Student: The target is a probable glycine cleavage system H protein from Nitrososphaerota.

Target sequence: MSEIQFTKEHEWVLMKDNIALVGITDFAQKQLGDIVSVELPSVGNEFKQNDAMAIIDSIKASSDIYCPLDGKVVAINEELLQNPELINKSPFESGWIVKLEPSNISQLENLMTEEEYKKLIGED

Starting minibinder sequence: SEAAQEREIIRRYEQKVRRIKQAVQRLIERTGEVEELEEALAEVLAHKEEKKERKLAQHRREAAERAARGGPPQ

The predicted pose of the binder on its target:
């Protein structure tokens, strides 16, 4: 339950105590460049797998961030409202985006392992 | 209320603009690339303005639909 998993859209998911911690990968933040704004969902919002749940604006592009699992938002990283560059500096730690309470745990079977993700981005 | 919801949409937009300007200003201070970053800021703000206008238009459309269904005007 502590192995990090990934989506093809460069989101990462880490399960802890039935809560999914979600962010974007180091590969994704490098492609985006300097991040200047994040639009976060509200706590209590419910999403289906692959729904757009957040928006990241960089100086190069605006990108949707997709929900990796069916679930309800139970926390948002409000630090990103003041310090969006945390996603650039610490994508896997301080740069987390939301915590989800999943409603369909079996969906984890469809996420990529780290090995599969490294192959996707050419870092194997 | 409908009017309160519109004010909240506008206030959230204004707050986002302030935060984006602050983030871009910090980038300018670190890099010195004023012209490039001001141009990027203008593009980001134009996108946010479009999103705000779409959200207000949708909210007004829904309010008008509710009013038409809910009874005659005063």
């Amino acid at each position: 339950m502590s192995e990090i998993q990934f989506t093809k859209e460069h989101e990462w998911v880490l399960m802890k105590d039935n809560i999914a911690l979600v962010g974007i990968t180091d590969f994704a933040q490098k492609q985006l460049g300097d991040i200047v704004s994040v639009e976060l969902p509200s706590v209590g919002n419910e999403f289906k797998q692959n729904d757009a749940m957040a928006i990241i604006d960089s100086i190069k592009a605006s990108s949707d961030i997709y929900c990796p699992l069916d679930g309800k938002v139970v926390a948002i990283n409000e630090e990103l409202l003041q310090n969006p560059e945390l996603i650039n500096k610490s994508p896997f730690e301080s740069g987390w985006i939301v915590k989800l309470e999943p409603s369909n745990i079996s969906q984890l079977e469809n996420l990529m392992t780290e090995e599969e993700y490294k192959k996707l981005i050419g870092e194997d | 209320s409908e009017a309160a919801q519109e004010r909240e949409i506008i206030r959230r937009y204004e707050q986002k603009v302030r935060r984006i300007k602050q983030a871009v200003q910090r980038l300018i201070e670190r890099t010195g690339e004023v012209e490039e970053l001001e141009e990027a800021l203008a593009e980001v703000l134009a996108h946010k303005e479009e999103k705000k206008e779409r959200k207000l238009a949708q909210h007004r459309r829904e309010a008008a639909e509710r009013a038409a269904r809910g009874g005659p005007p005063q």

Tutor: Nothing here is measured in a lab; the structures and the effect of each mutation are computed predictions.

Student: Would the binder's His47→Phe variant bind the target more weakly than the starting design, our baseline, or more strongly?

Tutor: More weakly, the prediction says. His47, on binder helix 2, has no steady contact with the target, and the variant cannot be placed with confidence. The contacts don't explain this loss.

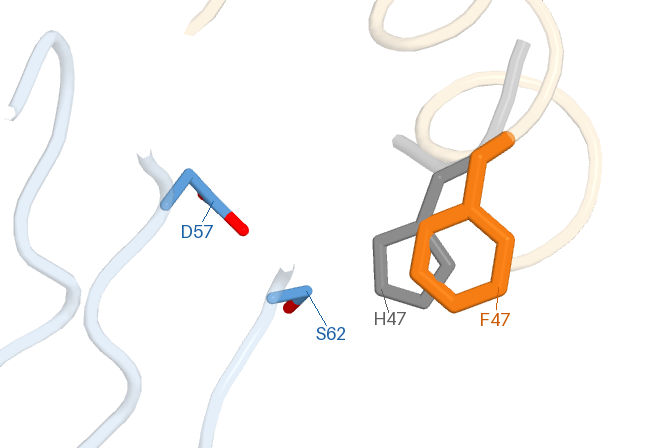
His47→Phe overlaid on the earlier pose, with the old side chain gray, the new one orange, and target residues Asp57 and Ser62 blue. Only one of the repeated predictions is pictured each time, with dashes for its possible hydrogen bonds; only those that persist from model to model count as bonds in the text.

Student: Is Lys48→Ile likely to make the binder stickier toward the target?

Tutor: No, it is predicted to be less sticky. Lys48, on helix 2, forms salt bridges with the target's Glu39 and Asp57. Isoleucine has no charge to offer those acids, which may be why no reliable binding arrangement emerges in this design.

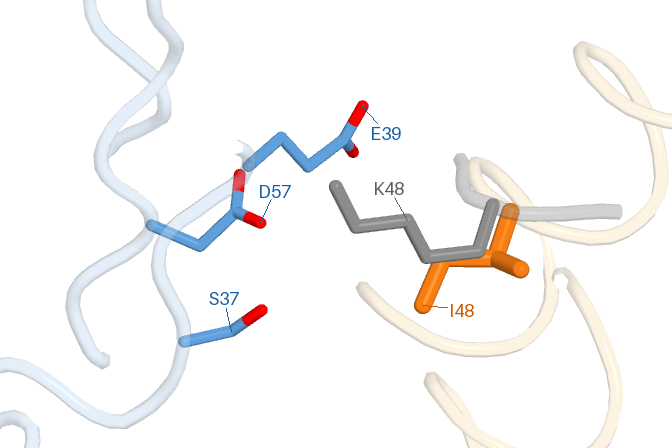
Lys48→Ile overlaid on the earlier pose, near target Ser37, Glu39 and Asp57.

Student: I need a binder at least as good as the baseline. Does Ala23→Leu clear that bar?

Tutor: No, its predicted binding falls short. Ala23, on helix 1, rests against the target's Val36, whereas the leucine variant has no dependable placement. The larger side chain probably lacks room.

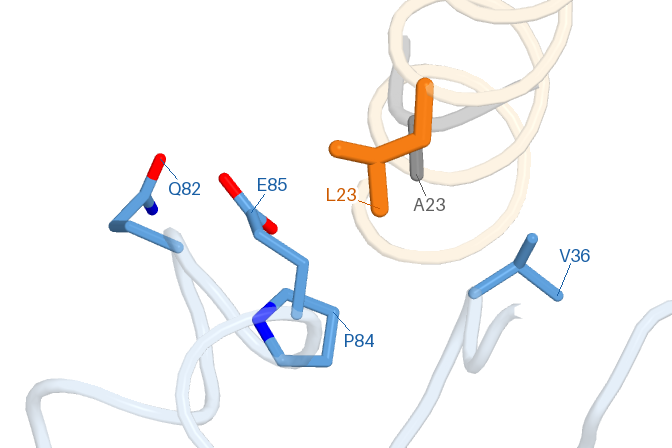
Ala23→Leu with target Val36, Gln82, Pro84 and Glu85.

Student: Would the Ile20→Thr variant bind more weakly than the baseline, or more strongly?

Tutor: Far more strongly, by prediction. On helix 1, Ile20 lies against the target's Ser37; threonine sits against the neighbouring Val36 instead, and the binder's Lys48 gains a hydrogen bond to target Ser37. A smaller, more polar side chain may let this target strand settle better against the binder. Thr20 joins the baseline.

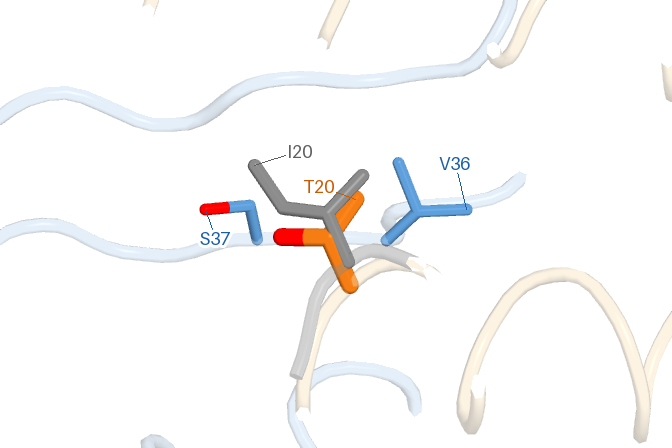
Ile20→Thr beside target Val36 and Ser37.

Student: Is Ala23→Ile likely to make the binder stickier?

Tutor: No, expect it to be less sticky. In this baseline Ala23 touches the target's Val36 and Pro84, and isoleucine touches the same residues. The added bulk finds no new partner, and together with the leucine result, that suggests a tight space suited to a small residue.

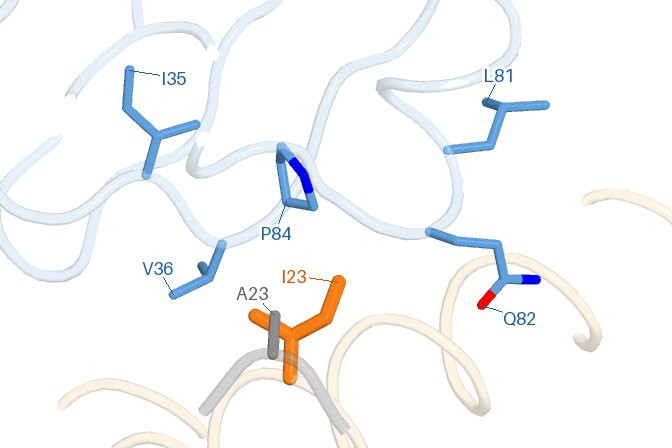
Ala23→Ile among target Ile35, Val36, Leu81, Gln82 and Pro84.

Student: Does Lys51→His at least match the baseline?

Tutor: No, it falls short in the prediction. Lys51, on helix 2, makes a salt bridge with target Glu39. Histidine only grazes target Glu39 and Ile55, and the binder's Ala23 loses contact with target Pro84. Being shorter and mostly uncharged, histidine is probably a poor partner for the acid.

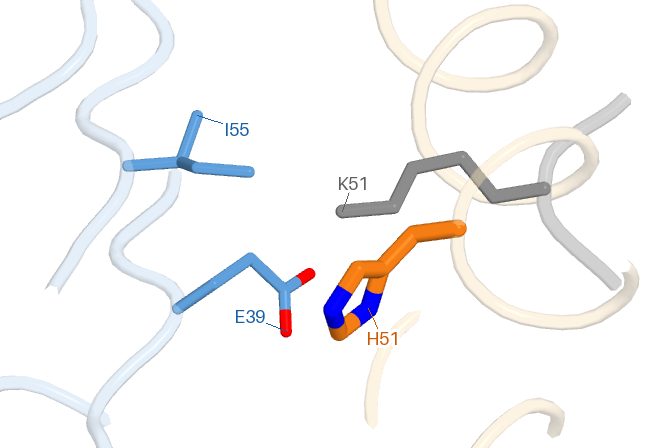
Lys51→His near target Glu39 and Ile55.

Student: Would Arg19→Tyr weaken binding or strengthen it?

Tutor: Strengthen it, according to the prediction. Arg19, on helix 1, leans on Leu81 and Gln82 in a target helix. Tyrosine keeps both contacts and adds a hydrogen bond to that glutamine. A ring for packing combined with a polar hydroxyl plausibly suits this mixed surface. Tyr19 is carried forward with Thr20.

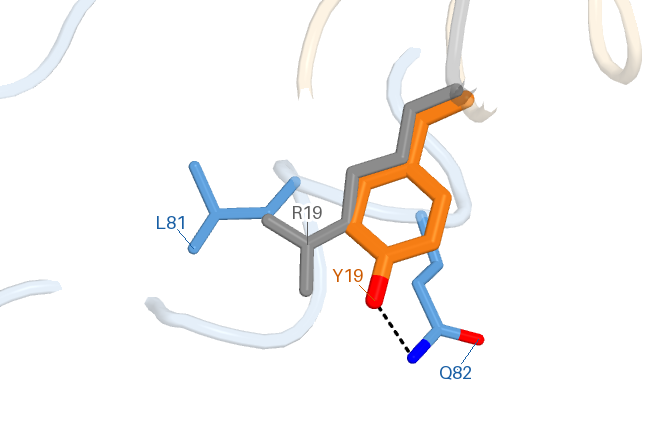
Arg19→Tyr beside target Leu81 and Gln82.

Student: Is Leu27→Gln likely to give a stickier binder?

Tutor: No, it is modelled as far less sticky. Leu27, on helix 1, lies against Asp34 in a target loop, and with glutamine the binder's position becomes uncertain. Although that neighbour is charged, leucine's shape and nonpolar surface seem to matter.

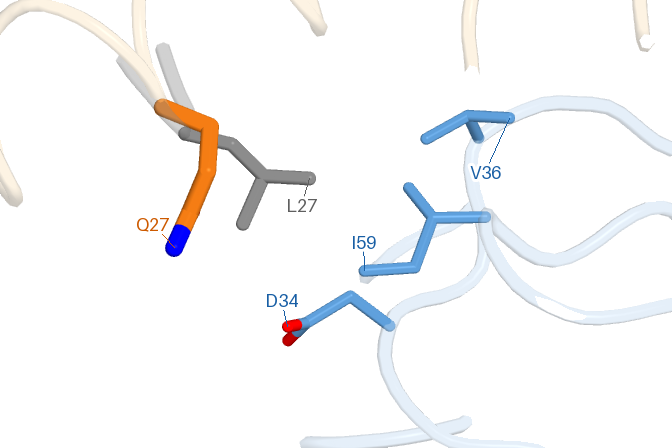
Leu27→Gln overlaid on the earlier pose, with target Asp34, Val36 and Ile59.

Student: If the baseline is the bar, does Ala40→Met clear it?

Tutor: No, predicted binding falls far short. Both alanine and methionine at this helix 2 position touch the target's loop residue Ile59, but with methionine the binder's Leu37 loses its own contact with that isoleucine. The long side chain may prop the surfaces apart.

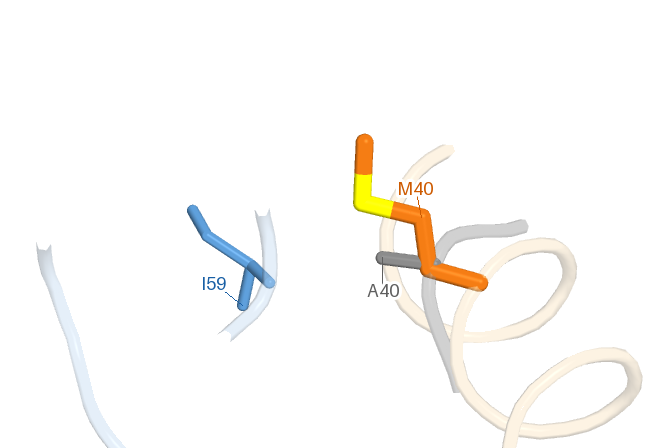
Ala40→Met beside target Ile59.

Student: Would the Arg30→Trp variant be a weaker binder than the baseline, or a stronger one?

Tutor: Much weaker, as computed. Arg30, on helix 1, forms a salt bridge with target Asp34. Tryptophan gives that up and rests against target Lys89, apparently a poor trade for the charge pair.

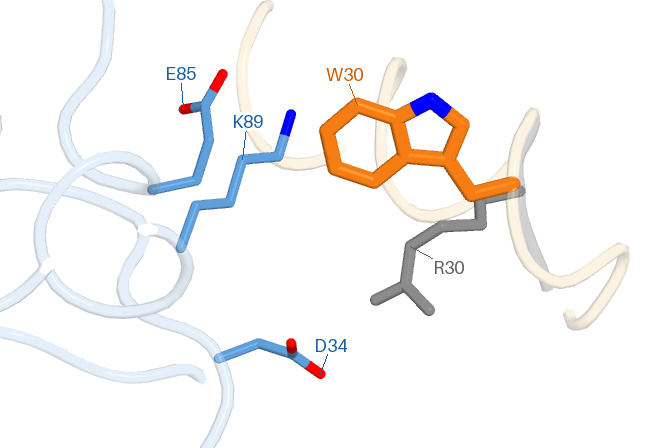
Arg30→Trp with target Asp34, Glu85 and Lys89.

Student: Is Leu27→Arg likely to make the binder stickier?

Tutor: No, far less sticky is the prediction. Leu27 contacts target Asp34, so arginine might look like a natural partner, yet the variant yields no trustworthy complex. A nearby opposite charge doesn't guarantee a salt bridge, and losing leucine's fit may be the cost, as with glutamine.

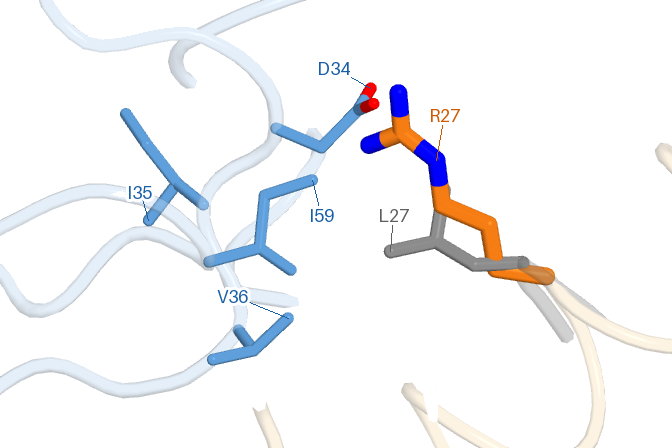
Leu27→Arg overlaid on the earlier pose, with target Asp34, Ile35, Val36 and Ile59.

Student: I need something no worse than the baseline. Does Tyr19→Glu qualify?

Tutor: No, it is predicted to fall well short. Glutamate still touches target Leu81, but loses both the packing and the hydrogen bond that tyrosine makes with target Gln82. That supports the idea that engaging this glutamine is part of tyrosine's value.

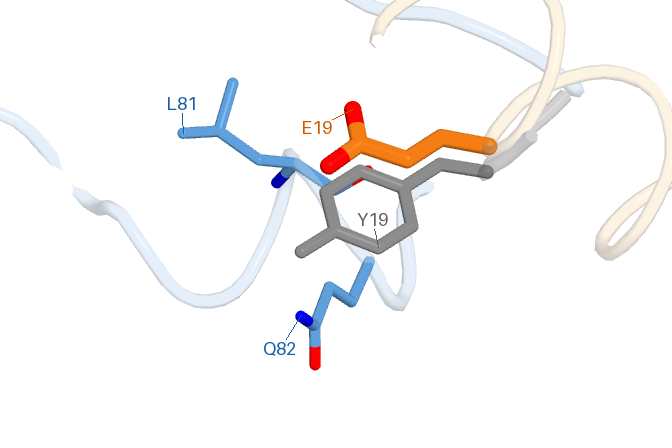
Tyr19→Glu beside target Leu81 and Gln82.

Student: Would the Lys16→Arg variant bind more weakly or more strongly?

Tutor: Probably neither; the predictions are roughly equal. Lys16, on helix 1, makes a salt bridge with target Glu39. Arginine preserves it and adds some packing against the same residue, so either positive side chain seems to serve. The baseline keeps lysine.

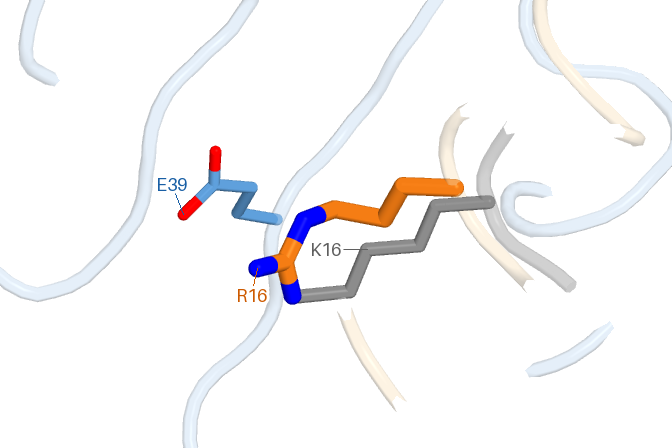
Lys16→Arg beside target Glu39.

Student: Is Arg30→Leu likely to make the binder stickier?

Tutor: No, expect it to be much less sticky. Leucine cannot reproduce arginine's salt bridge to target Asp34, and where this variant sits is unclear. Since tryptophan also does badly, the charge pair is probably what this position contributes.

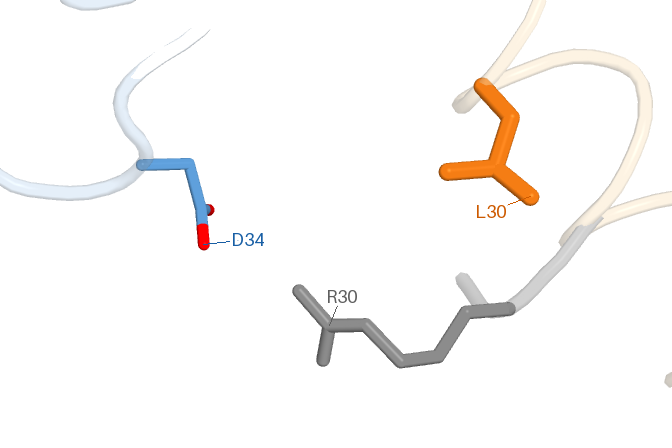
Arg30→Leu overlaid on the earlier pose, near target Asp34.

Student: Does Lys48→Ile, made on the present baseline, clear the bar?

Tutor: Yes, it about matches it in predicted binding. Lysine's salt bridges to target Glu39 and Asp57 go, as does its hydrogen bond to target Ser37, and isoleucine only brushes the serine and the aspartate. However, the binder's Thr20 now hydrogen-bonds to that serine. This may compensate in a way Ile20 cannot in the starting design, where the same mutation hurts. A mutation's effect can depend on the rest of the sequence. With no gain, Lys48 stays.

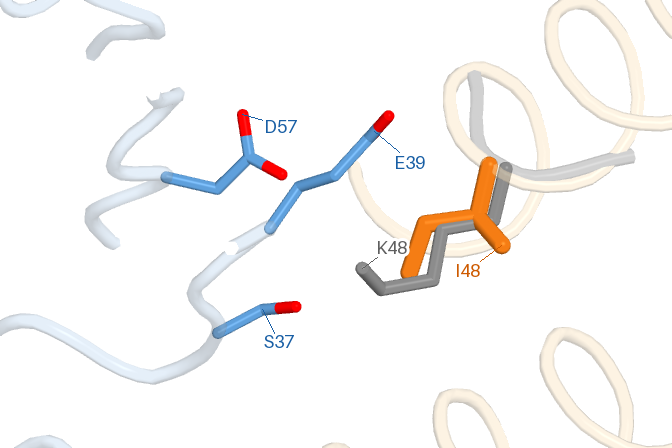
Lys48→Ile with target Ser37, Glu39 and Asp57.

Student: Would Leu27→Phe make binding weaker or stronger?

Tutor: Far weaker, as modelled. Where leucine touches target Asp34, phenylalanine also reaches target Val36 and Ile59, but the binder shifts. Its Tyr19 loses its packing against target Leu81 and Gln82 and its hydrogen bond to the latter, instead touching target Ser37 and hydrogen-bonding to the backbone of target Leu81. Binder Val44 also meets target Asp57. The ring seems to push the binder out of a better arrangement, despite the new contacts.

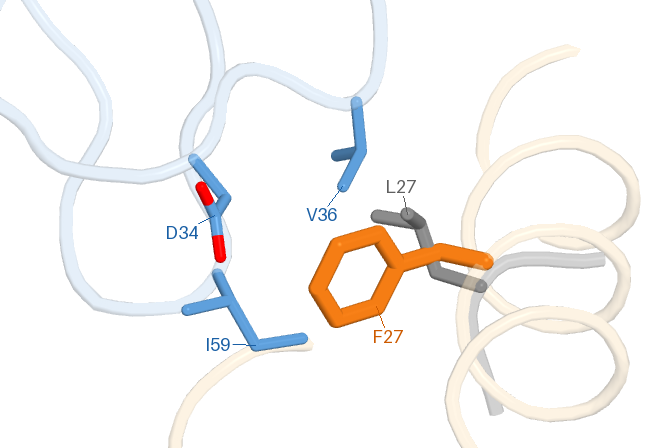
Leu27→Phe with the old binder overlaid on the new pose, near target Asp34, Val36 and Ile59.

Student: Is Lys51→Arg likely to make the binder stickier?

Tutor: Yes, it is predicted to be stickier. Lysine pairs only with target Glu39, while arginine forms salt bridges with target Glu39 and Asp57 and lies against target Glu39 and Ile55. Binder Val44 also gains contact with target Asp57. Arginine's longer reach and broad charged tip probably let it span both acids. Arg51 joins the baseline.

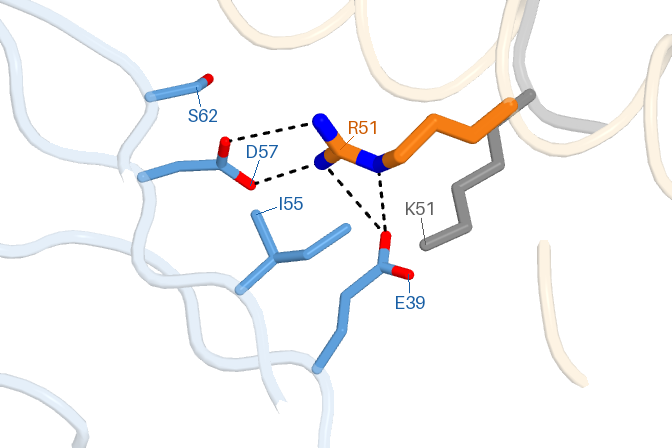
Lys51→Arg with target Glu39, Ile55, Asp57 and Ser62.

Student: Which design comes out best overall?

Tutor: The one combining Ile20→Thr, Arg19→Tyr and Lys51→Arg. It is predicted to bind far better than the start, with a confidently modelled interface.

Its sequence: SEAAQEREIIRRYEQKVRYTKQAVQRLIERTGEVEELEEALAEVLAHKEERKERKLAQHRREAAERAARGGPPQ

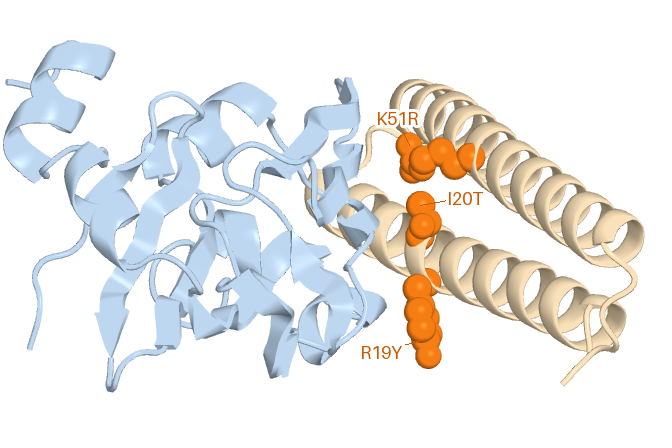
The whole final complex, with the target pale blue, the binder pale orange, and binder Tyr19, Thr20 and Arg51 as orange spheres.

Student: So what does this target want from a binder?

Tutor: The predictions favor positive side chains facing its acids: binder Arg30 for target Asp34, Arg51 for target Glu39 and Asp57, and lysine or arginine at binder position 16 for target Glu39. Binder Lys48 pairs with the same acids as Arg51, though it appears replaceable in the design carrying Thr20 and Tyr19.

They also favor a close fit from modest side chains. The binder's Thr20, Ala23 and Val24 gather around target Val36, its Leu37 and Ala40 meet target Ile59, and its Leu27 lies against target Asp34. At binder position 19, they prefer tyrosine, which packs against target Leu81 and Gln82 and hydrogen-bonds to the glutamine.

On the binder, they argue against extra bulk at 23 and 40, polar or aromatic replacements for Leu27, and nonpolar replacements for Arg30, along with glutamate at 19, histidine at 51 and, for unclear reasons, phenylalanine at 47.